The target is the NTF2 fold immunity protein from Shewanella woodyi.

Target sequence: MHEGVLKLNNFIISMNEWELESHSLLIQNSDDKTKNVVRDKLDIIFDLFCTKKVRKHGRQTSLSCGNPPEYSPCEVILEYHQENKKLVIYTQQKVGIENKFRYTLVYKNEIWLVDRKESYDEWDDKWEGRSL

Starting minibinder: GREEYEELLFYLAKLQQNLVHANDPGEIKRLIAKIEKKAEELARTEDEELLREAREDAAEAVERDKNRIWVEGEERGRDALEALKEALKILERR

Predicted starting complex, target first:
Amino acid sequence: MHEGVLKLNNFIISMNEWELESHSLLIQNSDDKTKNVVRDKLDIIFDLFCTKKVRKHGRQTSLSCGNPPEYSPCEVILEYHQENKKLVIYTQQKVGIENKFRYTLVYKNEIWLVDRKESYDEWDDKWEGRSL
Amino acid sequence: GREEYEELLFYLAKLQQNLVHANDPGEIKRLIAKIEKKAEELARTEDEELLREAREDAAEAVERDKNRIWVEGEERGRDALEALKEALKILERR
Repeated sequence: MHEGVLKLNNFIISMNEWELESHSLLIQNSDDKTKNVVRDKLDIIFDLFCTKKVRKHGRQTSLSCGNPPEYSPCEVILEYHQENKKLVIYTQQKVGIENKFRYTLVYKNEIWLVDRKESYDEWDDKWEGRSL
Repeated sequence: GREEYEELLFYLAKLQQNLVHANDPGEIKRLIAKIEKKAEELARTEDEELLREAREDAAEAVERDKNRIWVEGEERGRDALEALKEALKILERR
């Protein structure tokens, strides 16, 4: 399996596990100490899996935890294509609305990092930018 | 029937993403308008089962997001939650 595809799968799994655990913690106690732990764990995931850039939108900027989690390990890799230091991966969600996503990863410092995400709008037949 | 219902679910999903990702307020307004149009179209088909399912889907989305616990960015998430509640009201009027 392509290393970048493994990276994306592990990011999705990490985000799922983070949200499940964090939601459970926050239900028990939503004080500032608990919120800081939740934020710090999310920052670690982004540091490990994603490119370092300023993101105006997304889970780090709009930080909340719900159940069921947004990311699910049921998301299926449909296909992927590498061109030089870029990897484009198409996925299909299997729960909820069942979005089709297109992720772009970049090869940097000998590792693949998740850079951006798009969702398919089947009613307008186009890919729309999403945030992580 | 089925086509209108599926399109409506798509717009509800987009509202949910606005809640989770703090997306653009202008998109929320456009999504509400699209939901209202599709709810009316679905109601005109007189497919009571699909209309009931649409109401249930919207109600589930609102209920799921009531239990969301905020650490950062709650203000924009609250705007999206109010939009989901508005979508439910639109569907309940049908």

All structures here are predictions, and effects on binding are computed from them, not measured.

## Trial 1: R68E

What does R68E do to a binder loop arginine that forms a salt bridge with target E19, hydrogen-bonds to S64 and touches C65?

Computed binding goes down against the reference, the best design so far, here the starting one. The glutamate finds no lasting partner and the binder shifts. Reversing the charge probably costs the attraction to target E19.

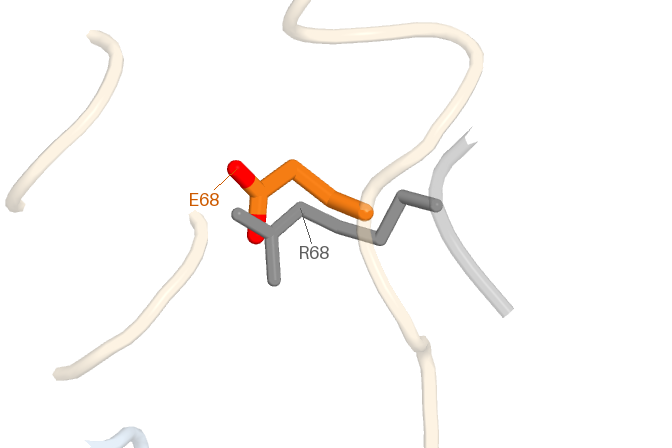
R68E, with the old side chain gray and the new one orange; target residues, otherwise blue, are too distant to appear. The close-ups each come from a single predicted structure, whose polar contacts are dashed; some don't hold up in repeat predictions, and the text doesn't count them.

## Trial 2: V71L

Binder V71 nestles against target L26, K35 and L63, and shares a backbone hydrogen bond with L63. How does V71L fare?

The swap lowers computed binding. Leucine keeps those neighbours, but its backbone bond moves to target S62, and binder I69 loses target I27. The larger side chain seems to nudge the loop out of place.

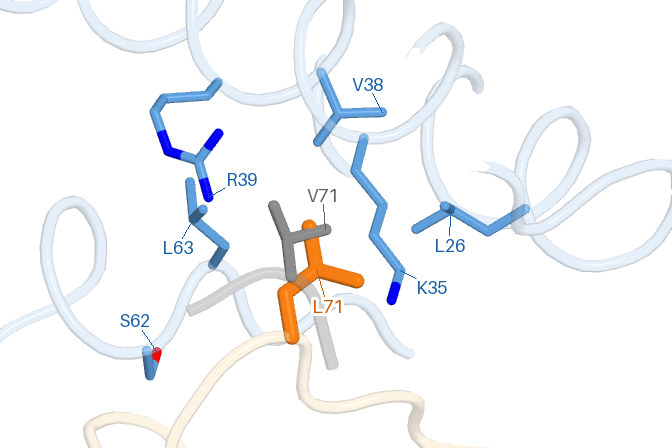
V71L among target L26, K35, S62 and L63.

## Trial 3: W70L

What follows when W70L replaces the binder tryptophan lying along target S62, L63 and S64?

Computed binding falls. Leucine makes no consistent contact and the binder moves, suggesting that this target loop is better covered by a broad, flat ring.

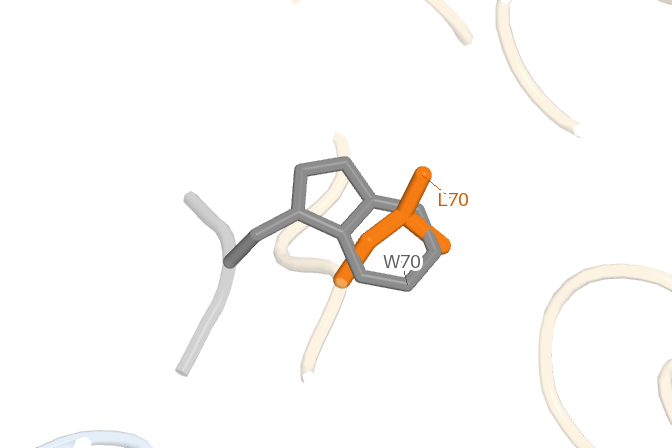
W70L, with no target residue near enough to draw.

## Trial 4: H21E

On the binder's first helix, H21 touches target G58, R59, E70 and L132, with hydrogen bonds to G58, E70 and S131. What does H21E change?

Computed binding goes down. Glutamate trades that network for a salt bridge with target R130, which apparently does not repay the loss.

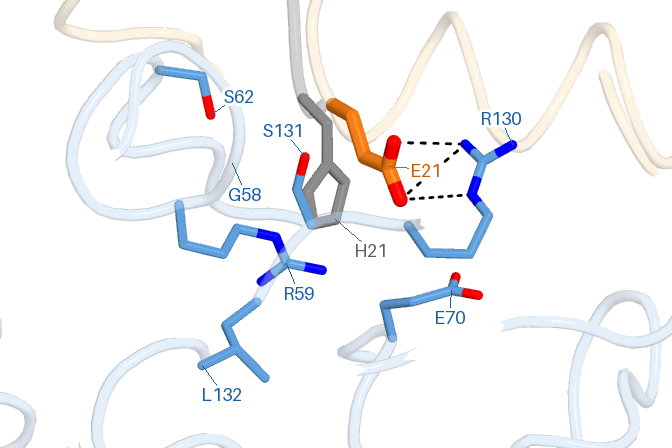
H21E near target G58, E70, R130 and S131.

## Trial 5: Q17L/I69N

Binder Q17 hydrogen-bonds to target R130, while binder I69 rests on target L26 and I27 and pairs backbones with C65. What comes of Q17L/I69N?

Computed binding drops sharply, and the binder can no longer be placed reliably. A polar asparagine may suit the hydrophobic patch poorly, but neither swap is tested alone.

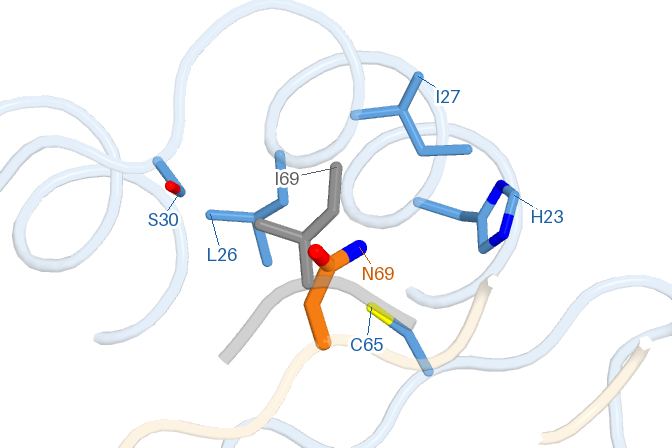
I69N beside target L26, I27 and C65.

## Trial 6: V71Q

What if V71Q puts an amide where the binder's valine meets target L26, K35 and L63?

Computed binding goes far down. Glutamine holds no stable contact, and the binder sits differently altogether. Taken with V71L, this suggests a site that prefers a compact hydrophobic side chain.

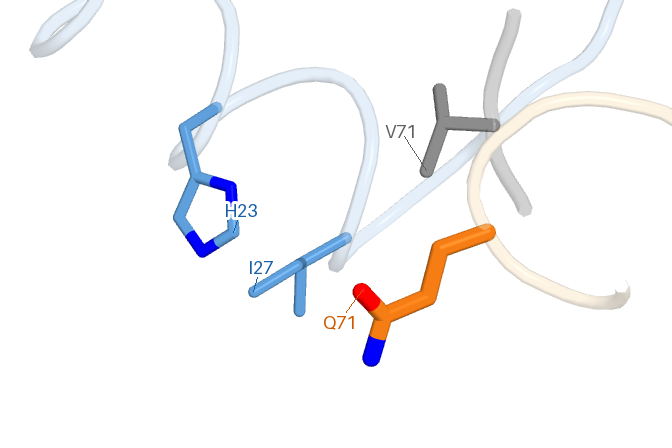
V71Q with target H23 and I27.

## Trial 7: H21D/R64Q

Binder H21 has its network around target G58, E70 and S131, and binder R64, on the third helix, leans on target P68. How does H21D/R64Q compare?

Computed binding goes up, and both swaps enter the reference. Aspartate still touches target G58 and hydrogen-bonds to S131, while glutamine only grazes the P68 region. Binder L9 and Q16 gain contact with target I97, and binder F10 with target E128. A better-seated first helix may explain the gain, though neither swap can be credited separately.

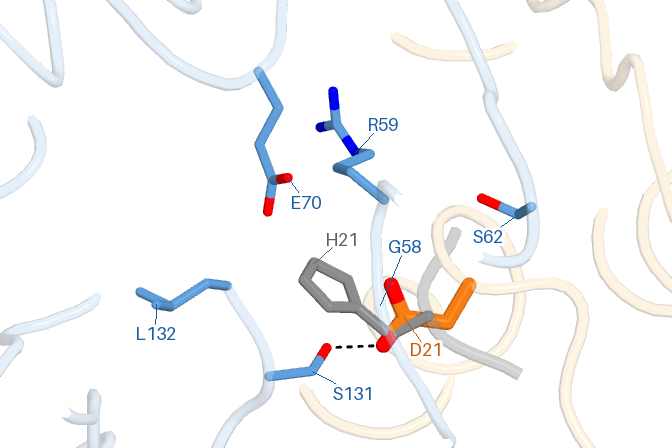
H21D near target G58, E70 and S131.

## Trial 8: V20E

Binder V20 touches target R59 and E70, and its backbone hydrogen-bonds to S62 and S64. What does V20E bring?

A large fall in computed binding follows. The backbone bonds survive, but the new carboxylate lies near target E70, and binder L9 and F10 lose their recent gains. Repulsion between the acids is a likely cause.

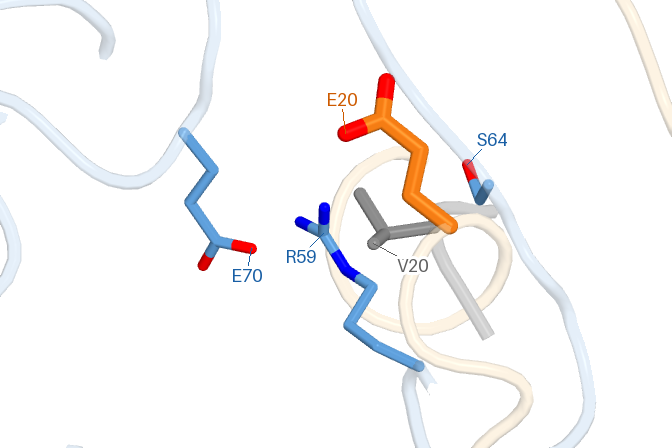
V20E beside target R59, S64 and E70.

## Trial 9: Q17E/Q64V

Binder Q17 now lies against target R130, and binder Q64 skims the target around P68 and G96. What happens with Q17E/Q64V?

Computed binding goes down steeply. Glutamate still touches target R130 but forms no salt bridge, and valine just brushes G96. Hydrogen bonds from binder D21 to target S131 and from binder V71 to target S62 disappear. Those losses may contribute, but the local contacts hardly explain so large a drop.

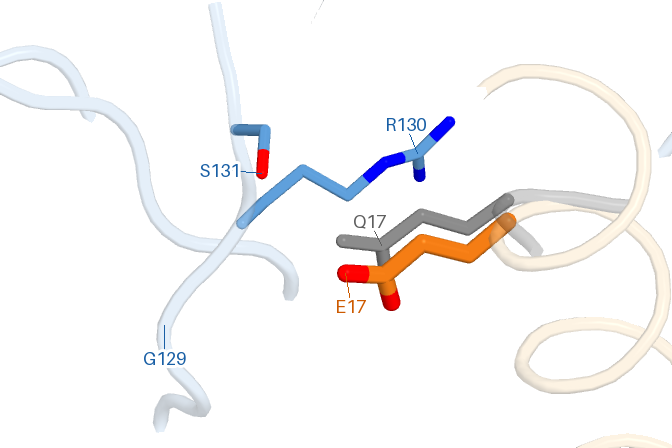
Q17E with target G129, R130 and S131.

## Trial 10: Q64G/I69M

Binder Q64 makes only glancing contact, whereas binder I69 sits on target H23 and L26 and pairs backbones with C65. Where does Q64G/I69M lead?

Computed binding falls a long way, with no trustworthy placement of the binder. Glycine may loosen the third helix, or flexible methionine may anchor the loop less well; the trial cannot separate these effects.

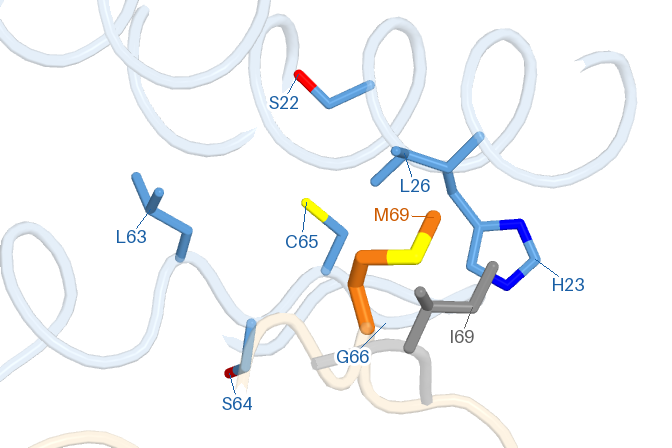
I69M overlaid on the reference's placement, near target H23, L26 and C65.

## Trial 11: E6D

Binder E6 touches target W123 and lies near the similarly charged E122. What does shortening it with E6D do?

Computed binding stays about level, and the swap is not kept. Aspartate has the same contact and the same acidic neighbour, so length seems to matter little here.

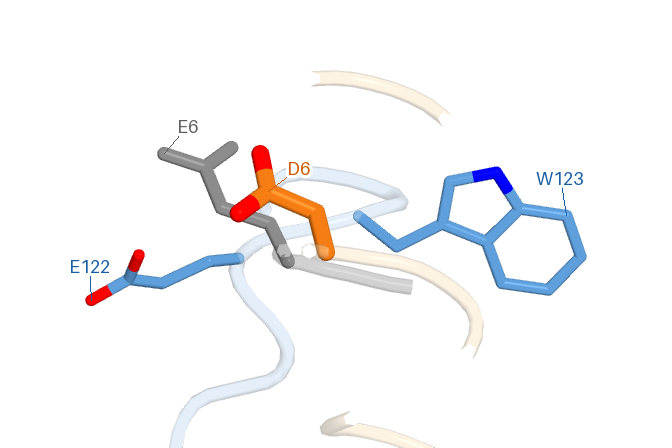
E6D beside target E122 and W123.

## Trial 12: L9M

How does L9M play out at the binder leucine that touches target I97?

It brings computed binding down. Methionine does not maintain the contact, perhaps because its flexible, unbranched chain settles less readily against the target's isoleucine.

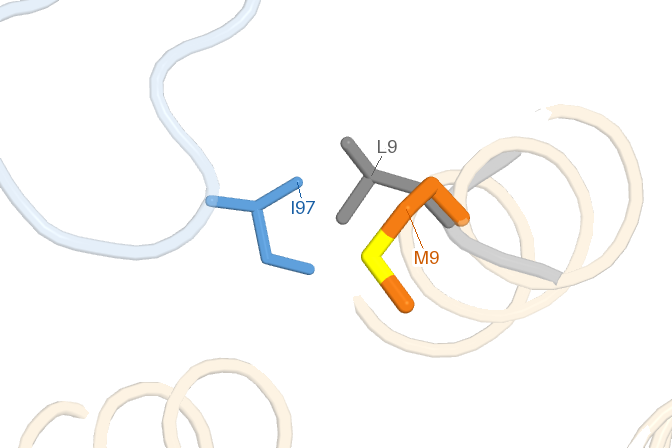
L9M with target I97.

## Trial 13: Y11P/I69Y

Binder Y11 only grazes target W123, while binder I69 engages target H23, L26 and C65. What is the effect of Y11P/I69Y?

Computed binding declines. The binder shifts, with the new tyrosine touching target L26, S30, L63 and C65 and keeping the backbone bond. Proline has no lasting contact and may distort the first helix, so tyrosine's own effect is unknown.

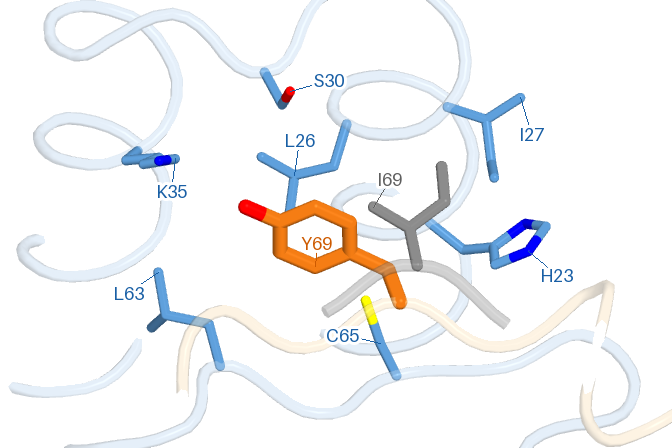
I69Y among target L26, S30, L63 and C65.

## Trial 14: V20I

What happens when V20I adds a carbon to the binder valine resting on target R59 and E70?

Computed binding goes up, and V20I joins H21D/R64Q in the reference. Isoleucine itself has no persistent target contact. Instead the binder resettles: its L8 reaches target W123 and its Y11 hydrogen-bonds to target D121, while its E6 leaves the like-charged target E122. The gain probably comes from this new seating, though the contacts do not show why isoleucine prompts it.

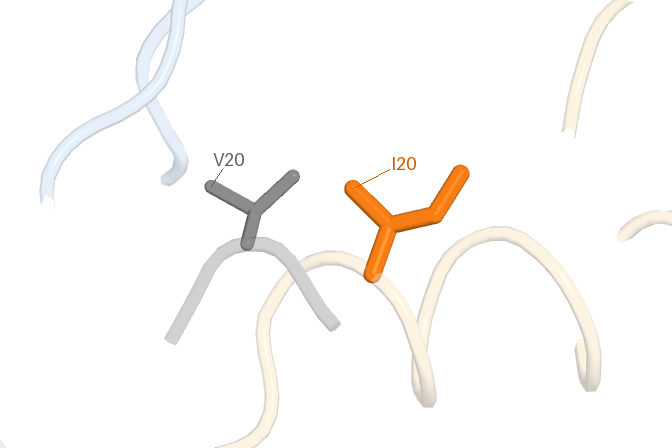
V20I, with no target residue within drawing distance.

## Trial 15: Q17I/E27R

Binder Q17 now touches target I97, and binder E27, on the second helix, forms a salt bridge with target R130. How does Q17I/E27R turn out?

Computed binding drops heavily. Isoleucine touches target I97 and R130, while arginine hydrogen-bonds to the backbone of target G129 but faces R130's positive charge. Binder L8 loses target W123, and binder Y11 loses target D121. Turning attraction into repulsion is a plausible cause, although Q17I may share responsibility.

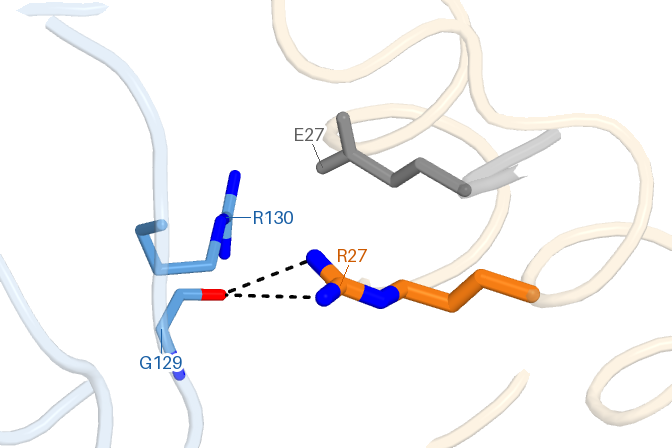
E27R beside target G129 and R130.

## Trial 16: L8I

Binder L8 rests against target W123. What does moving its branch point with L8I do?

Computed binding is essentially unchanged, and the reference stands. The binder shifts, so that its I8 and Y11 lose their hold while its E6 and E7 engage target W123. These changes appear to offset each other.

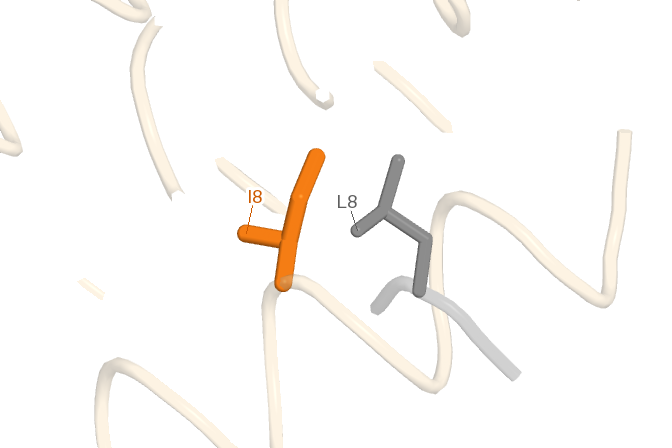
L8I, with no target residue close enough to show.

## The resulting design

The best design overall carries V20I/H21D/R64Q and has higher computed binding than the start: GREEYEELLFYLAKLQQNLIDANDPGEIKRLIAKIEKKAEELARTEDEELLREAREDAAEAVEQDKNRIWVEGEERGRDALEALKEALKILERR

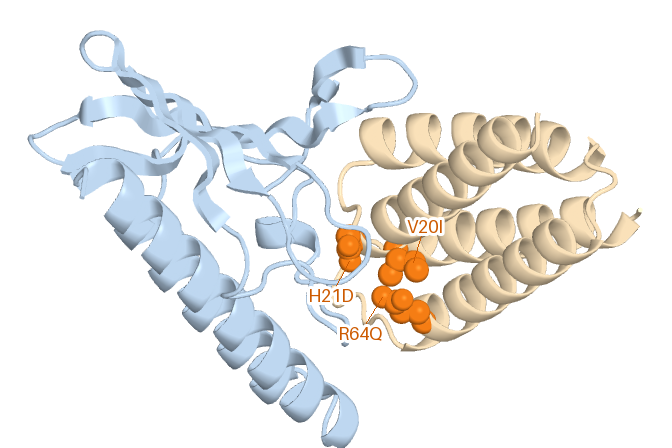
The final complex, with the target pale blue, the binder pale orange and the V20I/H21D/R64Q side chains as orange spheres.

What do the predictions favor against this target?

They favor a binder loop, positions 68 to 72, that pairs backbones with the target stretch from S62 to C65. Its preferred side chains are arginine at 68 near target S64, a broad ring at 70, and compact valine at 71 against target L26, K35 and L63. Binder I69 covers target H23, L26 and I27, and binder E72 pairs with target R39, though neither is tested alone.

On the helices, they favor isoleucine at binder position 20, leucine over methionine at 9 in the earlier seating, and D21 together with Q64. In the confidently modelled final complex, binder L8 and Y11 cover target W123, binder K14 and Q17 meet target I97, and salt bridges join binder E27 to target R130 and binder R30 and K34 to the acidic patch around target E128. Conservative swaps at binder positions 6 and 8 are tolerated.

The predictions disfavor glutamate at binder positions 20, 21 or 68, leucine at 70, and a larger or polar residue at 71. Less certainly, since these come from paired swaps, they also argue against proline or glycine within the helices and a positive charge facing target R130.